Mutations in a minibinder against a Lactonifactor MarR-family regulator

A helical tyrosine, with a phenylalanine one turn away, marks the binding site on this target, a MarR-family DNA-binding transcriptional regulator from Lactonifactor. All structures and binding effects described here are inferred by computation, not observed.

Target sequence: MEEQDTLDNNLQRMLLRISHLYFTKIYQQMDGIGIHPGQIPIIKLLGYKGELSQKEISQSLHIKPPTVAVSIKRLEKSGLIERKPDARDQRVTRVSLTEKGYHIYRTAMKQIQNNEKILFQGFTESEKCLFARFFKQIEENLERLPVDDTIKTDFMCGKE

Starting 63-residue binder: SYSKKEIKELMQGYVYQVALKIPGADALDDDEVREVFKQFAAQYGVNPDDEELFRMFKRLMQQ

The binder's first helix lies against target Phe23, Tyr27 and Pro37. The following loop reaches target Val70 and Ser71, and the binder's C-terminal end approaches target His36 and Arg74. Each step mutates the running best, initially this starting design.

Step 1. Aspartate in place of Tyr16, with tryptophan in place of Ala27, is predicted to reduce binding. Binder Tyr16 rests on target Phe23, Ile26 and Pro37, and Ala27 on target Thr67 and Val70. The variant has no reliable pose. A charge on a hydrophobic patch or a bulky ring in the loop could each be responsible.

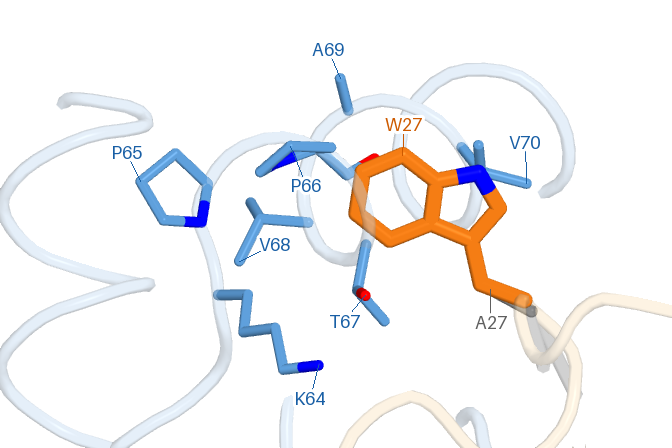
Tryptophan in place of Ala27, overlaid on the earlier pose near target Thr67 and Val70, with the old side chain gray, the new one orange and target residues blue. Only one of the repeated predictions is pictured each time, with dashes for its possible hydrogen bonds; only those that persist from model to model count as bonds in the text.

Step 2. If glutamine is introduced in place of Ala19, modelled binding weakens. This first-helix alanine sits against target Pro37, and the variant cannot be placed confidently. A longer, polar side chain probably fits poorly against the proline ring.

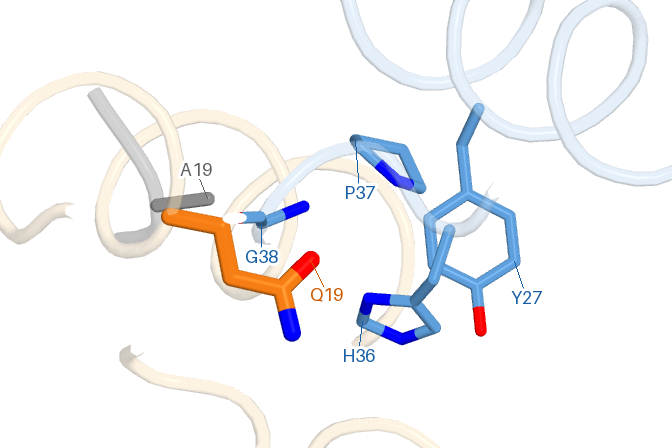
Glutamine in place of Ala19, with target Tyr27, His36, Pro37 and Gly38.

Step 3. The binder with lysine in place of Tyr44 is a weaker predicted hit than the running best. The tyrosine, in the second helix, only grazes target His20, so its contacts do not explain why the variant lacks a dependable pose.

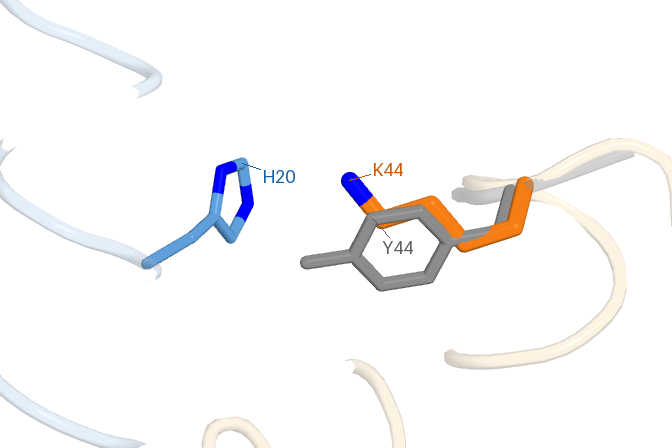
Lysine in place of Tyr44, overlaid on the earlier pose near target His20.

Step 4. Proline in place of Leu20 counts as a predicted loss for binding. The leucine packs against target Phe23, while the variant's placement is uncertain. Proline likely both shrinks this hydrophobic contact and distorts the end of the first helix.

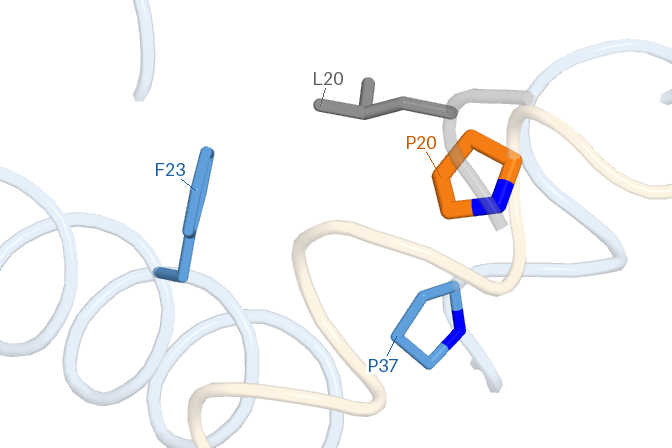
Proline in place of Leu20, overlaid on the earlier pose near target Phe23 and Pro37.

Step 5. Leucine in place of Ala27 does essentially nothing to computed binding. It keeps target Val70 and trades Thr67 for Ser71 and Arg74. Binder Gly13 gains a backbone hydrogen bond to target Thr24, while binder Asp26 loses its bond to Ser71. These changes may offset each other, and the starting design remains the running best.

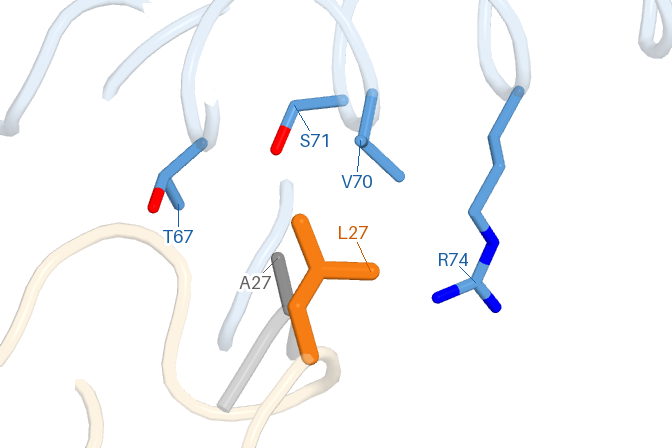
Leucine in place of Ala27, with target Thr67, Val70, Ser71 and Arg74.

Step 6. With methionine in place of Tyr44 and proline in place of Gln63, predicted binding improves greatly. Methionine, like tyrosine, scarcely reaches target His20. At the C-terminus, a glancing glutamine gives way to a ring that nestles against target His36, Gln39 and Arg74. Binder Gly24 loses its backbone hydrogen bond to target Gly38, and some loop packing also goes. Both mutations are carried forward.

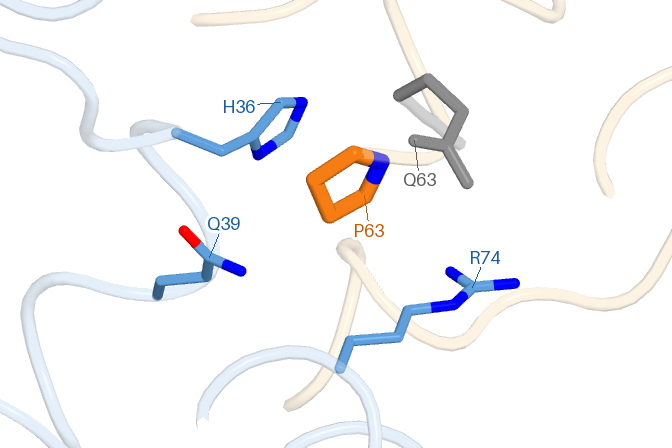
Proline in place of Gln63, with target His36, Gln39 and Arg74.

Step 7. Restoring tyrosine in place of Met44 gives a stronger predicted hit and a new running best. Both residues merely brush target His20, so the contacts offer no explanation. The design now differs from the start only by Pro63, which points to the proline as the source of the previous gain.

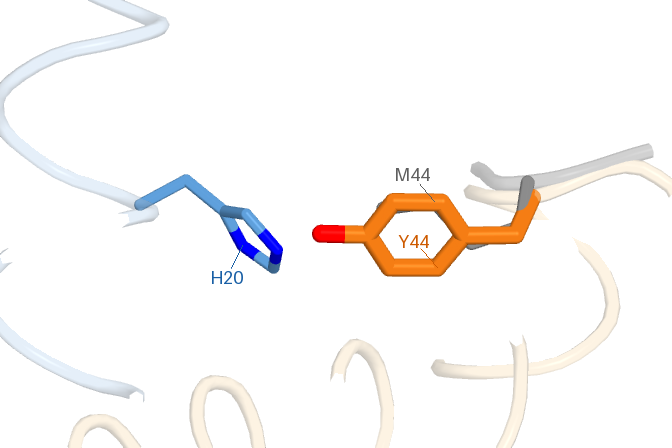
Tyrosine in place of Met44, with target His20.

Step 8. Alanine in place of Tyr16, asparagine in place of Ile22 and arginine in place of Gln62 together count as a predicted win. Ala16 keeps target Phe23 and Pro37 and exchanges Ile26 for Tyr27, while binder Leu20 now reaches Pro37. The smaller side chain may let the helix settle closer. Position 22 has no stable contact before or after, and Arg62 brings a potentially repulsive charge near target Arg74. All three are kept, though none can be credited alone.

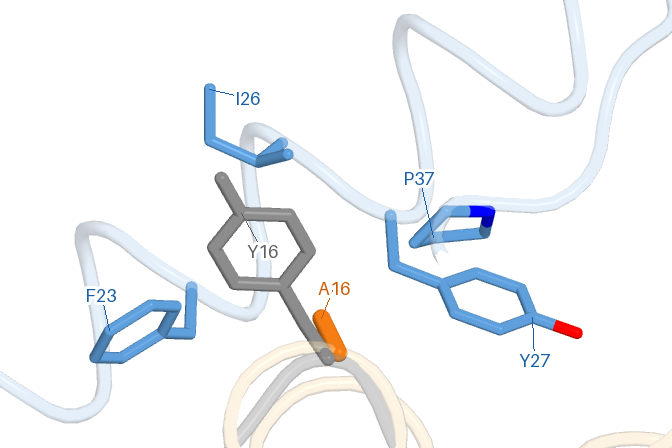
Alanine in place of Tyr16, with target Phe23, Ile26, Tyr27 and Pro37.

Step 9. Serine in place of Gln39, with asparagine in place of Tyr44, has essentially no effect on modelled binding. Binder position 39, in the second helix, makes no lasting contact either way, and Asn44 gives up only a marginal touch on target His20. The running best is unchanged.

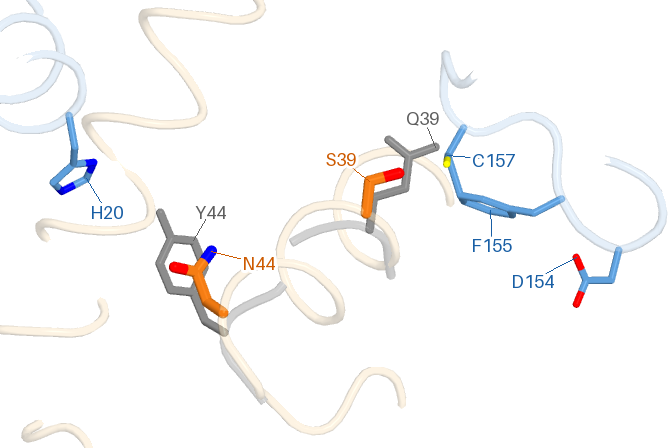
Serine in place of Gln39 and asparagine in place of Tyr44, with target His20, Asp154, Phe155 and Cys157.

Step 10. If proline in place of Ala27 and tyrosine in place of Leu28 are introduced, predicted binding weakens sharply. Pro27 shifts from target Val70 to Thr67. Tyr28 covers target Thr67, Val70 and Arg74, where leucine had no steady partner, and binder Glu32 gains a salt bridge to target Lys64. However, binder Asp26 leaves target Gly38 and Ser71 for Thr67, and binder Leu20 leaves Pro37. The added contacts seem to come at the cost of a displaced loop.

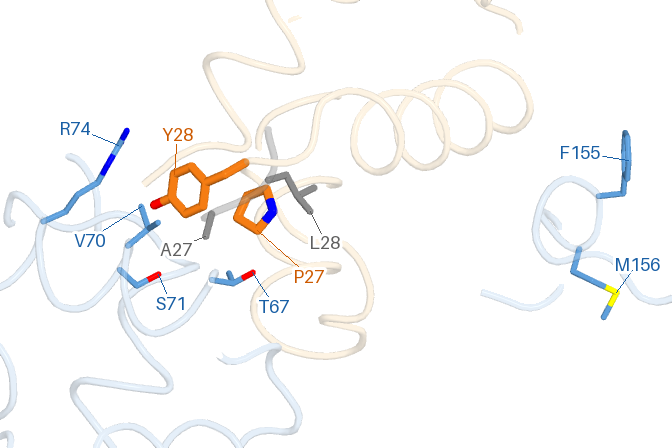
Proline in place of Ala27 and tyrosine in place of Leu28, with target Thr67, Val70, Ser71 and Arg74.

Step 11. The binder with isoleucine in place of Ala27 is a much weaker predicted hit. Isoleucine adds target Thr67 to the Val70 contact, but binder Asp26 again loses Ser71 and Leu20 loses Pro37. Leucine was tolerated here in the starting design, so branching next to the backbone may matter more than size, although the backgrounds differ.

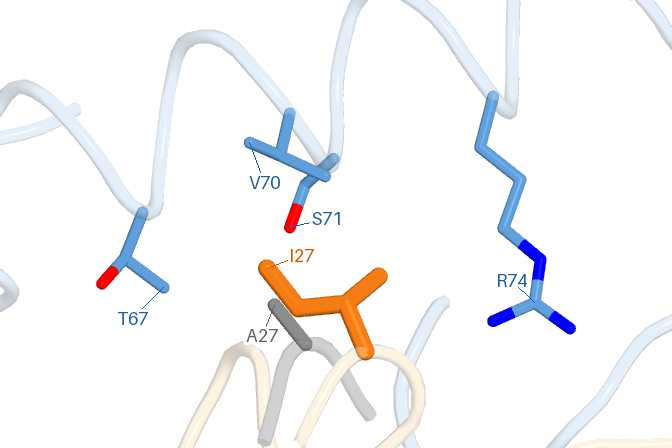
Isoleucine in place of Ala27, with target Thr67, Val70, Ser71 and Arg74.

Step 12. Returning glutamine in place of Pro63 counts as a large predicted loss. Glutamine hydrogen-bonds to target Tyr27 but abandons the packing against His36, Gln39 and Arg74. This single reversal supports the value of the proline, whose rigid ring probably seats the binder's terminus better than a flexible amide does.

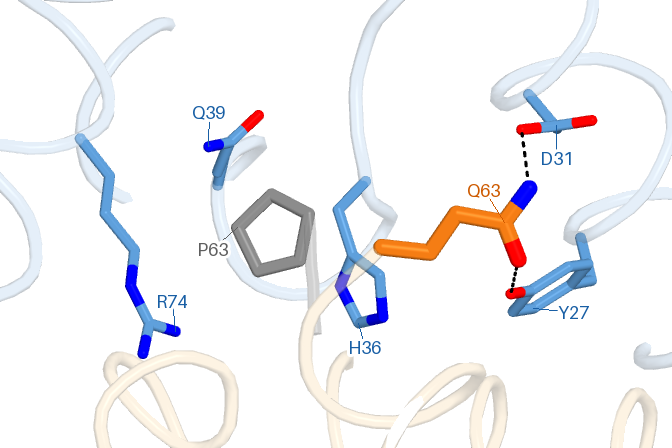
Glutamine in place of Pro63, with target Tyr27, Asp31, His36, Gln39 and Arg74.

Step 13. Glutamate in place of Asp26, with phenylalanine in place of Leu60, reduces computed binding. Glu26 retains the contact with target Gly38 and the hydrogen bonds to Ser71 and Arg74. Phe60, in the third helix, still packs against target Tyr27 and bonds through its backbone to Tyr27 and His36. The unchanged contacts leave the decline unexplained.

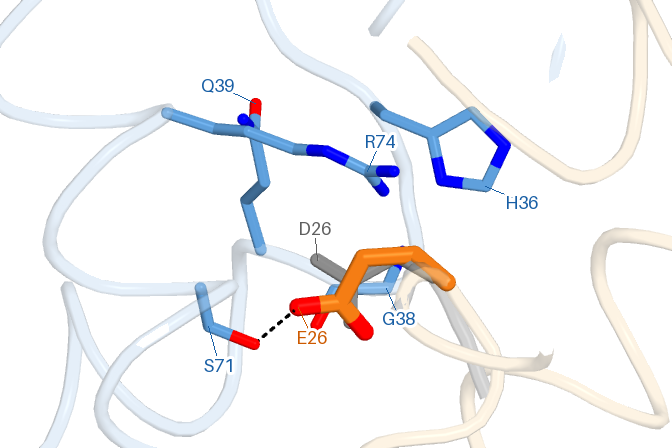
Glutamate in place of Asp26, with target His36, Gly38, Gln39, Ser71 and Arg74.

Step 14. With methionine in place of Gln12, glycine in place of Gln17 and leucine in place of Met61, modelled binding weakens greatly. Met12 stays on target Tyr27 but loses the hydrogen bond to Gln28. Gly17 nearly lets go of target Phe23 and may loosen the first helix. Leu61 preserves the backbone bond to target His36, though binder Pro63 slips off Gln39. The individual effects cannot be separated.

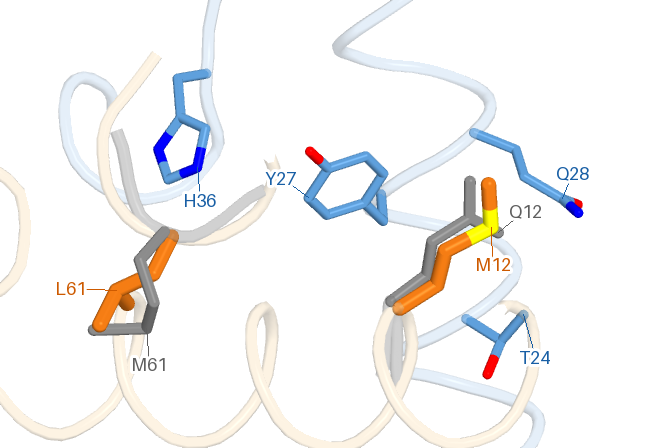
Methionine in place of Gln12 and leucine in place of Met61, with target Thr24, Tyr27, Gln28 and His36.

Step 15. The binder with aspartate in place of both Glu9 and Val36 is a far weaker predicted hit. Asp9 keeps the backbone bond to target Thr24 and adds packing there, while binder position 36 has no consistent contact before or after. Binder Leu20, Asp26 and Pro63 lose packing against target Pro37, Gly38 and Gln39, respectively. Aspartate is a poor helix former, so an effect on the fold is plausible.

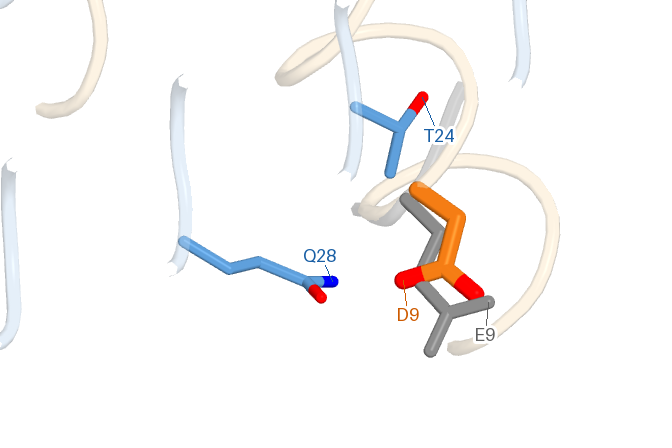
Aspartate in place of Glu9, with target Thr24 and Gln28.

Step 16. Lysine in place of Gln12 counts as a predicted loss. Like methionine, it lies against target Tyr27 without bonding to Gln28. Binder Glu9 switches its hydrogen bond from target Thr24 to Gln28, and Asp26 loses Ser71. Both substitutions at position 12 suggest that the glutamine amide helps hold the helix in register.

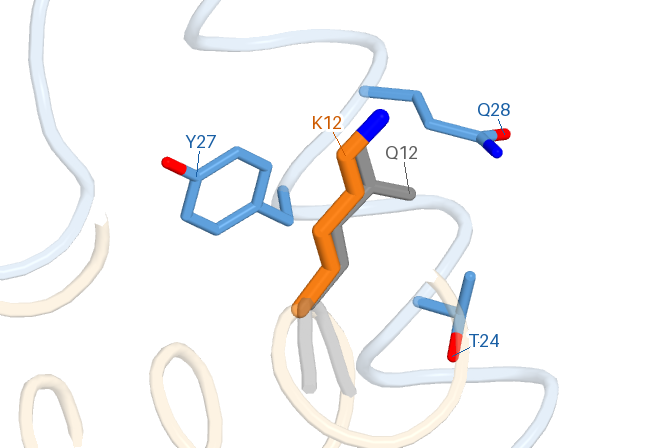
Lysine in place of Gln12, with target Thr24, Tyr27 and Gln28.

Step 17. Asparagine in place of Gln17 does essentially nothing to predicted binding. The shorter amide still meets target Phe23, which appears sufficient. The running best is retained.

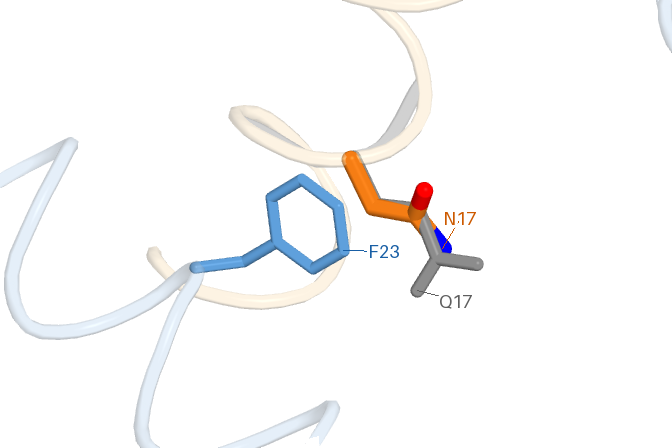
Asparagine in place of Gln17, with target Phe23.

The best design overall is that of step 8, carrying Ala16, Asn22, Arg62 and Pro63. It is predicted to bind far better than the start, with a confidently modelled interface.

Final binder sequence: SYSKKEIKELMQGYVAQVALKNPGADALDDDEVREVFKQFAAQYGVNPDDEELFRMFKRLMRP

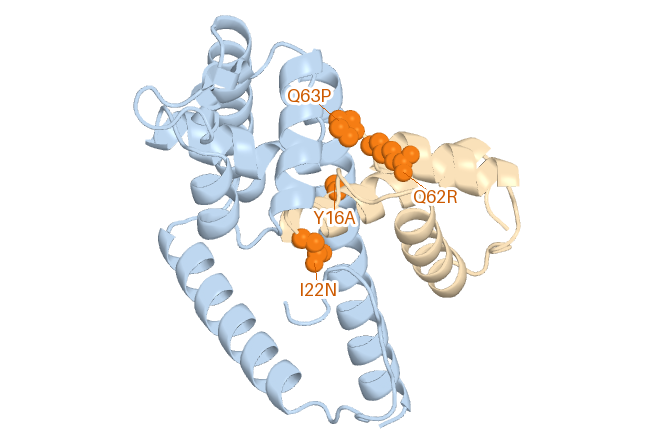
The final complex, with the target pale blue, the binder pale orange and side chains that differ from the start as orange spheres.

The predictions favor a binder that covers target Phe23, Tyr27 and Pro37 with compact, nonpolar side chains: Val15, Ala19, Leu20 and Ala16, the last supported only in combination. Binder Gln12 supplies an amide for target Gln28, and either amide serves at position 17. In the loop, the models favor Asp26 bonded to target Ser71 and Arg74, beside a small Ala27 on Val70. At the C-terminus, the backbone of binder Leu60 and Met61 engages target His36, and the best-supported gain is a proline at position 63 against target His36, Gln39 and Arg74.

The predictions disfavor lysine at binder positions 12 and 44, glutamine at 19 and 63, proline at 20 and isoleucine at 27. They also argue against adding loop contacts that displace Leu20 and Asp26 from their target partners.